Researcher: The target is a bacterial DUF86 domain-containing protein.

Target sequence: MLAKNDRIRLQHMLDASLKATSFIEGKTNSDLDNDDLLVFALVKAIEIVGEAAGKVSKEYQQNHPEISWTAMISMRNRLVHAYFDINKKILWQTLKKDIPELINILTELLDE

Starting binder sequence: MSEERREELKDRAKDLLDEIREIAGDEQEYDIYEWLRDIIESIFRNGEYDDYENMLFSLEIFLRLIRRKNQ

Predicted complex (target, then binder):
């Protein structure tokens, strides 16, 4: 059963993930080198996903191991070394692999 | 959070968002501006103070770095 607060947090994760995907539509990895506003928005979206994931109840997390909760909560830490010292290769990989996978899982969970 | 502090943060957010709108050069960057605005307004309505300050701090640092690059 999906508690009201957990549903809200999952929806926040999905919304931020969808926005990140929309921002890179038609882009390549090299666009991250040339558009500081785009990079800022993508990192912010990833931060929102991680913050929302951290607020999902432990019970729900334990019952839904198809999401790697620890990885989602700490995604930002893997790509940010300092203010705007962003590992853009990791950022791109996250957006092209991990975020689409998360969207698919979240869409199914929120349909329940 | 006091009402005075809340109004100070709201004024600060407006200034920062105006700067983002000014640097947005195409439709996608304008969509980013709109998204950031919507996030900030939602955080403001929901009253989560730490999230609001962190968002504004991040935005301020970003804009400071952009201004330095353009000098």
């Amino acid at each position: 059963m999906l508690a009201k607060n957990d549903r809200i947090r999952l929806q926040h994760m999905l919304d931020a993930s969808l926005k990140a995907t929309s921002f890179i539509e038609g882009k390549t990895n090299s666009d991250l080198d040339n558009d500081d506003l785009l990079v800022f928005a993508l990192v912010k979206a990833i931060e929102i996903v991680g913050e929302a994931a951290g607020k999902v109840s432990k019970e729900y997390q334990q019952n839904h191991p198809e999401i790697s909760w620890t990885a989602m909560i700490s995604m930002r830490n893997r790509l940010v070394h300092a203010y705007f010292d962003i590992n853009k290769k990791i950022l791109w990989q996250t957006l092209k692999k991990d975020i689409p996978e998360l969207i698919n899982i979240l869409t199914e969970l929120l349909d329940e | 959070m006091s009402e005075e502090r809340r109004e100070e943060l709201k004024d600060r957010a407006k200034d920062l968002l105006d700067e983002i709108r000014e640097i947005a050069g195409d439709e996608q960057e304008y969509d980013i501006y709109e998204w950031l605005r919507d996030i900030i307004e939602s955080i403001f309505r929901n009253g989560e103070y730490d999230d609001y300050e962190n968002m504004l701090f991040s935005l301020e640092i970003f804009l400071r770095l952009i201004r330095r690059k353009n000098q």

Modeller: All structures and binding effects discussed here are predicted by computation, not measured in a laboratory.

Researcher: What do Leu59Arg and Ile66Asn do to the starting binder?

Modeller: They are predicted to weaken binding greatly. Binder Leu59 and Ile66, in helix 3, rest against target Phe40 and Asp36 respectively, and the variant has no reliable placement on the target. Polar side chains may disrupt that packing, though neither substitution can be blamed alone. The starting binder remains the working design.

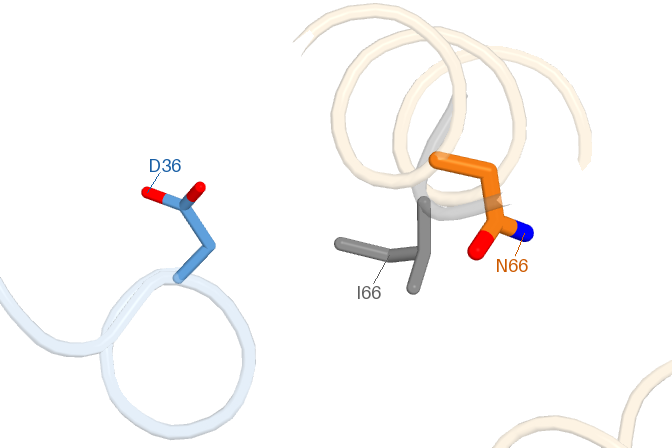
Ile66Asn near target Asp36, with the old side chain gray, the new one orange and the target residue blue. Here and below, any dashes link polar atoms that lie close in one sampled model; the description keeps to bonds found in a majority of the models.

Researcher: What about Ser42Lys with Ile61Thr?

Modeller: The modelled interaction gets stronger, and this becomes the working design. In helix 2, Lys42 grazes target His12, where serine had no stable contact. In helix 3, Thr61 keeps isoleucine's contact with target Phe84 but loses Tyr83, while binder Ser58 loses its hydrogen bond to target Lys44. These contacts don't readily explain the gain, which belongs to the pair.

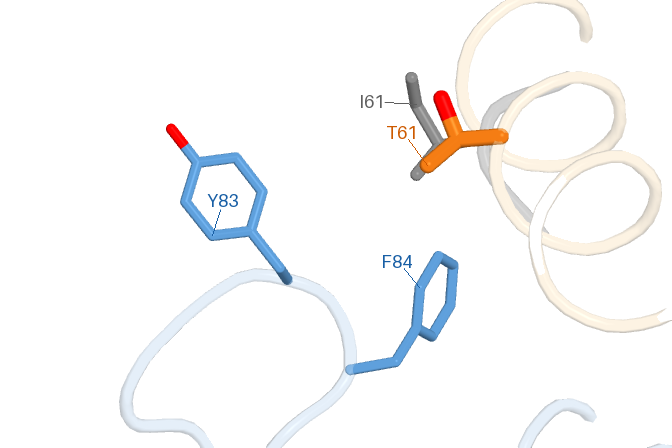
Ile61Thr beside target Tyr83 and Phe84.

Researcher: How does Trp35Ala fare?

Modeller: It is predicted to impair binding severely. From helix 2, the tryptophan spreads across target Lys19, Phe23, Ala41, Lys44, Ala45 and Ile48. Alanine reaches only Lys19 and Phe23, and the binder shifts. This largely nonpolar patch apparently needs the coverage of a broad side chain.

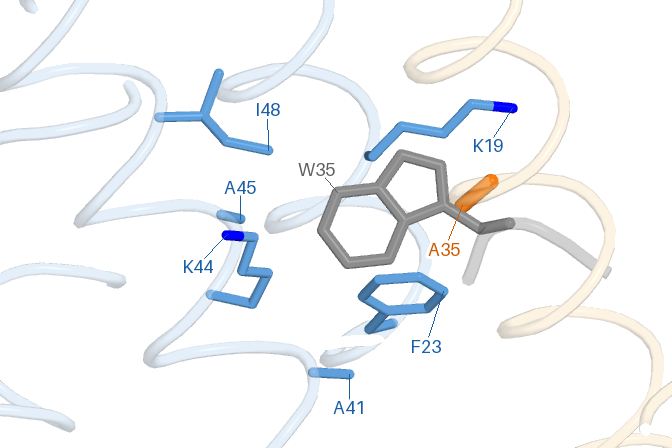
Trp35Ala among target Lys19, Phe23, Ala41, Lys44, Ala45 and Ile48.

Researcher: And Ile20Val?

Modeller: The modelled interaction gets much weaker. Ile20, in helix 1, sits against target Leu37, which the shorter valine hardly reaches. That is a large penalty for one carbon, so isoleucine may also support the packing between the binder's own helices.

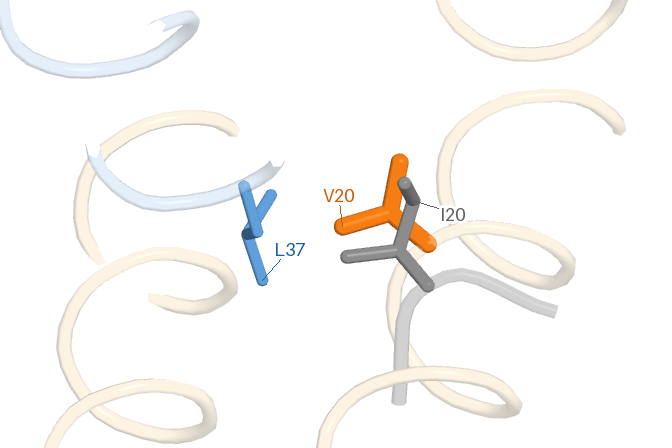
Ile20Val next to target Leu37.

Researcher: What happens with Lys69Ala?

Modeller: It is predicted to weaken binding. Lys69, near the end of helix 3, forms a salt bridge with target Asp36, whereas alanine has no lasting contact. Binder Asp51 gains a salt bridge to target Lys55 and binder Ser58 regains its hydrogen bond, but these seem not to compensate.

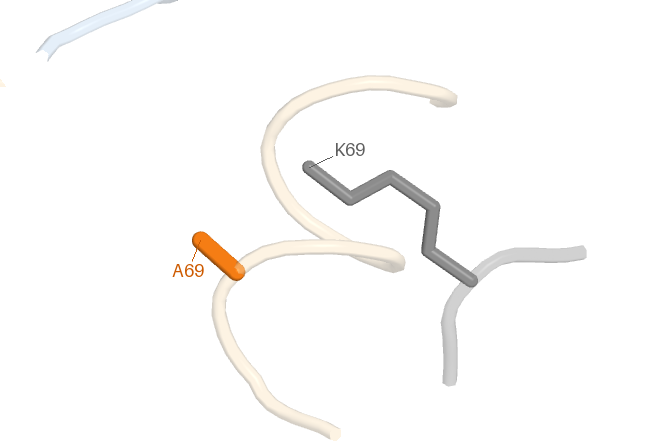
Lys69Ala, with the old binder laid onto the new pose and no target residue close enough to draw.

Researcher: How about Glu29Lys together with Leu36Ala?

Modeller: Binding is predicted to weaken sharply, with no dependable bound arrangement. Both sit in helix 2: Glu29 touches target Asp35 and Leu37, and Leu36 meets target Phe40. Lysine might relieve the repulsion with Asp35, so lost packing on Phe40 is a plausible cause, but the effects can't be separated.

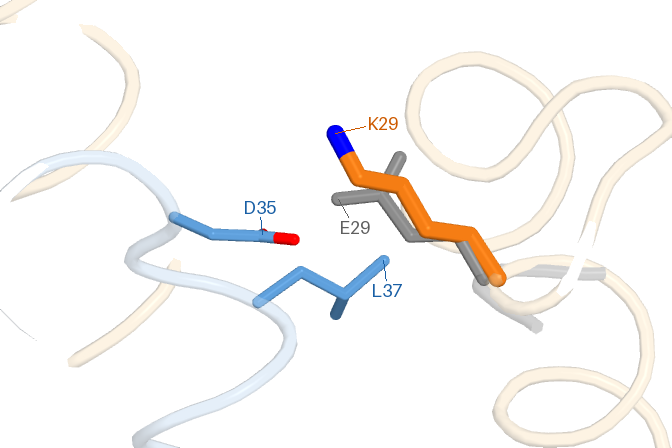
Glu29Lys near target Asp35 and Leu37.

Researcher: What comes of Ile32Asn and Phe62Met?

Modeller: Together they are predicted to impair binding greatly. Ile32 in helix 2 contacts target Phe23, Leu37, Leu38 and Ala41, while Phe62 in helix 3 contacts target Asp36, Leu37, Phe40 and Phe84. The variant's position on the target is uncertain. Adding a polar amide while removing an aromatic ring probably disturbs the interface's hydrophobic centre.

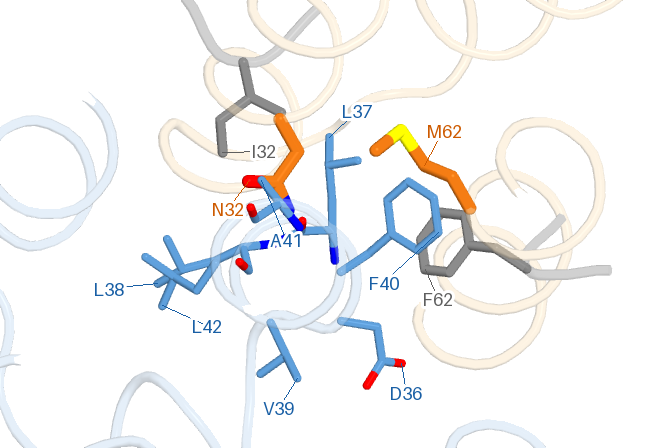
Ile32Asn and Phe62Met laid onto the earlier design's pose, with target residues including Leu37, Leu38, Phe40 and Ala41.

Researcher: And Ile40Ala with Met55Ala?

Modeller: Predicted binding is essentially unchanged, so the working design stays. Position 40 in helix 2 has no stable target contact either way, and position 55 in helix 3 loses its contact with target Lys44. The binder shifts and trades some contacts for others, so either these side chains contribute little or the rearrangement offsets their loss.

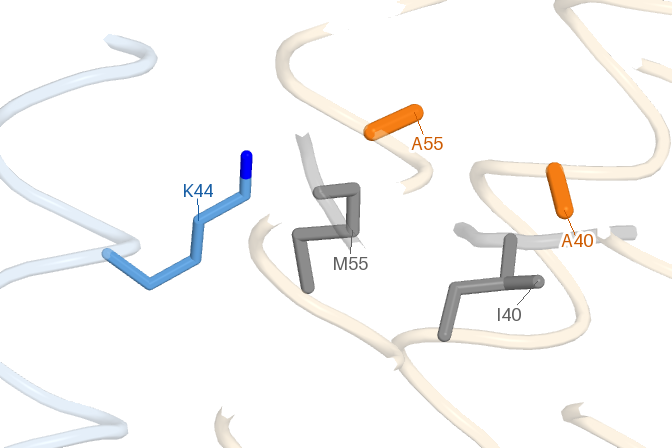
Met55Ala and Ile40Ala, shown with target Lys44.

Researcher: What does Phe62Tyr do?

Modeller: The modelled interaction becomes far weaker. Tyrosine keeps the contact with target Phe40 but loses Asp36, Leu37 and Phe84 as the binder moves. It adds only a hydroxyl, which suggests that this site lacks either the room or a hydrogen-bonding partner for one.

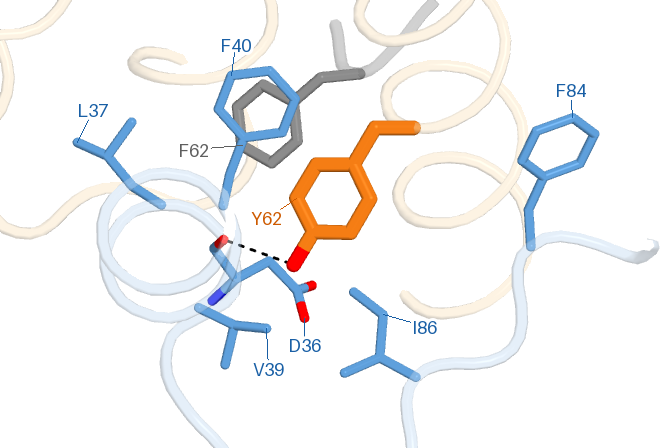
Phe62Tyr with target residues including Asp36, Leu37, Phe40 and Phe84.

Researcher: How do Leu59Ile and Lys69Glu fare?

Modeller: They are predicted to weaken binding substantially. Ile59 still meets target Phe40, but Glu69 replaces the salt bridge to target Asp36 with a like charge, and binder Thr61 loses target Phe84. Repulsion would fit the Lys69Ala result, although isoleucine's branching near the backbone could also contribute.

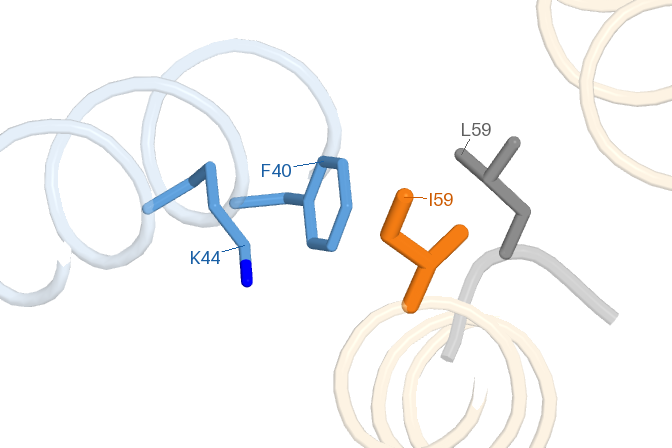
Leu59Ile beside target Phe40 and Lys44.

Researcher: What about Asp51Leu?

Modeller: It is predicted to strengthen binding, and it joins Ser42Lys and Ile61Thr in the working design. Asp51, in helix 3, had no persistent target contact, whereas leucine lies against target Glu51. Removing a negative charge near that glutamate may help, as may the new packing. The binder also shifts: its Gln28 hydrogen-bonds to target Asp35, its Asp31 forms a salt bridge with target Lys19, and its Glu29 escapes the charge of Asp35, though its Ile20 leaves target Leu37.

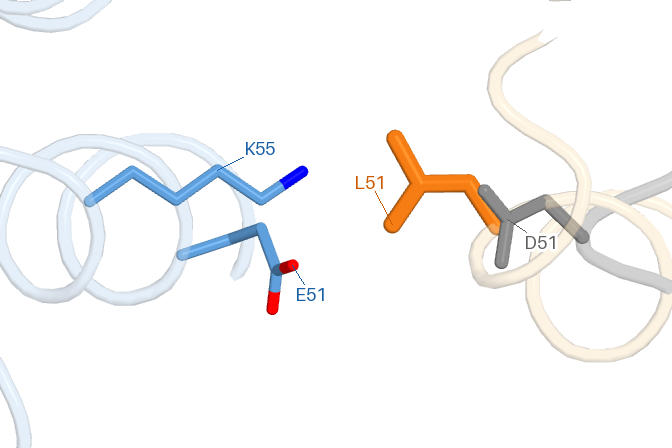
Asp51Leu near target Glu51 and Lys55.

Researcher: What is the effect of Glu48Ser?

Modeller: The modelled interaction gets weaker. Glu48, in the loop before helix 3, forms salt bridges with target Arg9 and Lys55, and the short, neutral serine engages neither. The binder shifts too, giving up the new Gln28 and Asp31 interactions. The glutamate seems to anchor the loop to a positive patch.

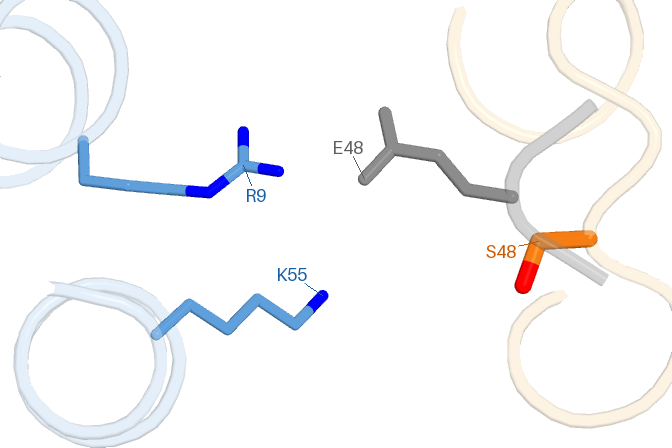
Glu48Ser with target Arg9 and Lys55.

Researcher: And Leu65Tyr?

Modeller: This substitution is predicted to impair binding. Either residue at this helix 3 position touches target Asp36, Leu37 and Phe40, so local contacts don't explain it. Elsewhere, binder Leu51 loses target Glu51 and binder Lys69 loses target Leu37, perhaps because the bulkier ring loosens the fit along the helix.

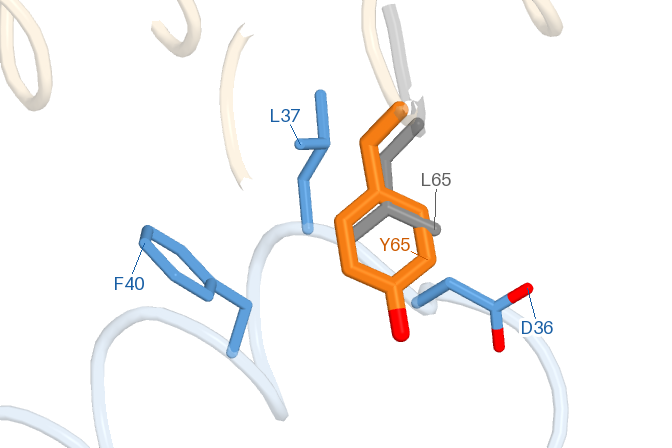
Leu65Tyr beside target Asp36, Leu37 and Phe40.

Researcher: What if Glu48Ser comes with Phe57Asp?

Modeller: The pair is predicted to weaken binding. The bridges to target Arg9 and Lys55 vanish again, while position 57 in helix 3 has no stable target contact before or after. Binder Asp50 also loses its bridge to target Lys55, and binder Asn54 its hydrogen bond to target Glu47. Glu48Ser could account for the outcome alone.

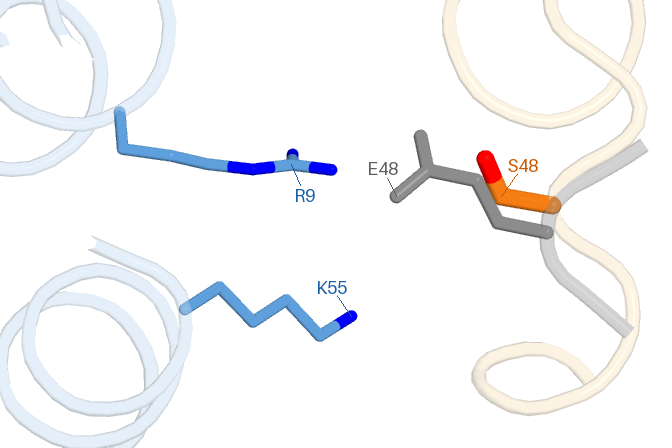
Glu48Ser in this variant, near target Arg9 and Lys55.

Researcher: How about Gln28Val and Ser58Tyr?

Modeller: The modelled interaction gets much weaker, and no trustworthy complex emerges. Gln28 in helix 2 hydrogen-bonds to target Asp35 and touches Leu37. Ser58 in helix 3 fits against target Phe40 and Lys44, hydrogen-bonding to the latter. Valine's side chain cannot hydrogen-bond and tyrosine may be too large, so either could be responsible.

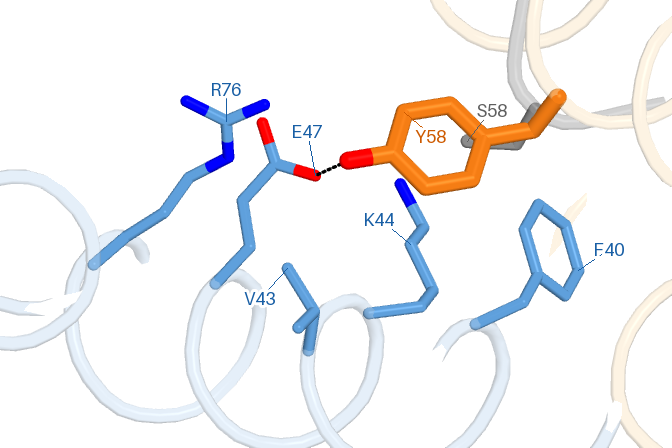
Ser58Tyr among target Phe40, Val43, Lys44, Glu47 and Arg76.

Researcher: What does Leu51Gln do?

Modeller: Predicted binding stays about the same, and the working design keeps leucine. Glutamine rests against target Glu51 just as leucine does. The earlier gain therefore probably reflects replacing aspartate with a neutral side chain that reaches the target, rather than hydrophobicity itself.

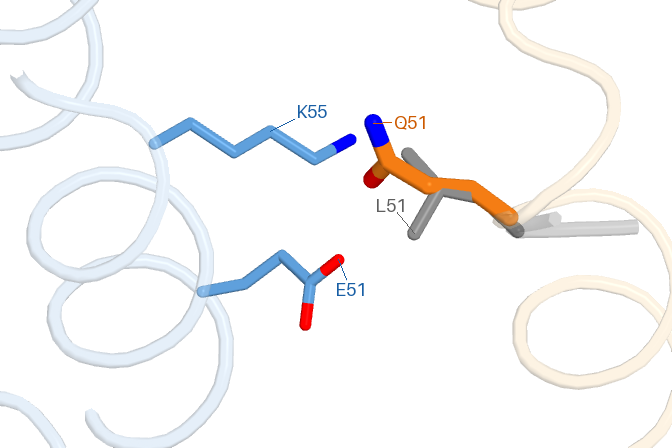
Leu51Gln near target Glu51 and Lys55.

Researcher: And Glu48Ser with Asn54Ser?

Modeller: They are predicted to impair binding. The loop loses its salt bridges to target Arg9 and Lys55. In helix 3, Ser54 only brushes target Lys44, where asparagine hydrogen-bonded to target Glu47. Since Glu48Ser is unfavorable alone, the value of that hydrogen bond remains unclear.

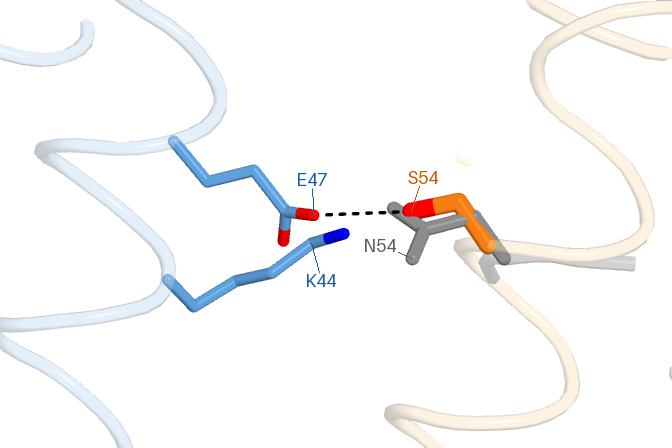
Asn54Ser beside target Lys44 and Glu47.

Researcher: Which design is best overall?

Modeller: The one carrying Ser42Lys, Asp51Leu and Ile61Thr, whose modelled interaction is much stronger than the starting binder's.

Final sequence: MSEERREELKDRAKDLLDEIREIAGDEQEYDIYEWLRDIIEKIFRNGEYDLYENMLFSLETFLRLIRRKNQ

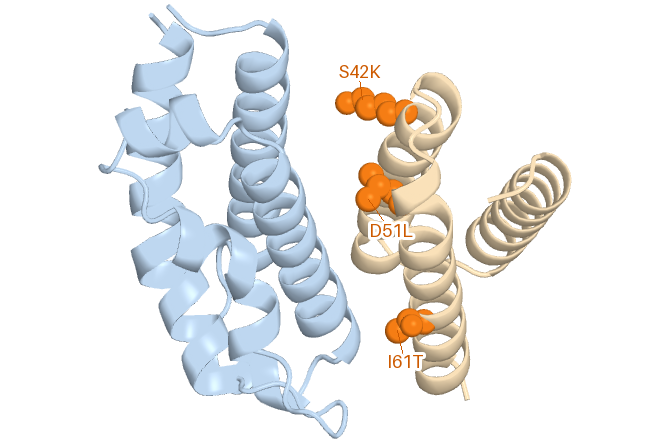
The final complex, with the target pale blue, the binder pale orange and the side chains that differ from the start as orange spheres.

Researcher: What does this target want from a binder?

Modeller: The predictions favor hydrophobic packing from helices 2 and 3 over target Phe23, Leu37, Phe40 and Ala41. On the binder, single substitutions support a broad ring at Trp35, a ring without a hydroxyl at Phe62, and leucine over tyrosine at 65. Before the shift that accompanies Asp51Leu, they also favor Ile20 and a positive Lys69. Support for nonpolar Ile32, Leu36 and Leu59, hydrogen-bonding Gln28 and small Ser58 comes only from paired substitutions.

Around that centre, the predictions favor an acidic binder residue 48 facing target Arg9 and Lys55, and a neutral leucine or glutamine at binder position 51, beside target Glu51. They argue against shrinking the central hydrophobic side chains, adding polar groups among them, or placing negative charges beside target Asp36 and Glu51.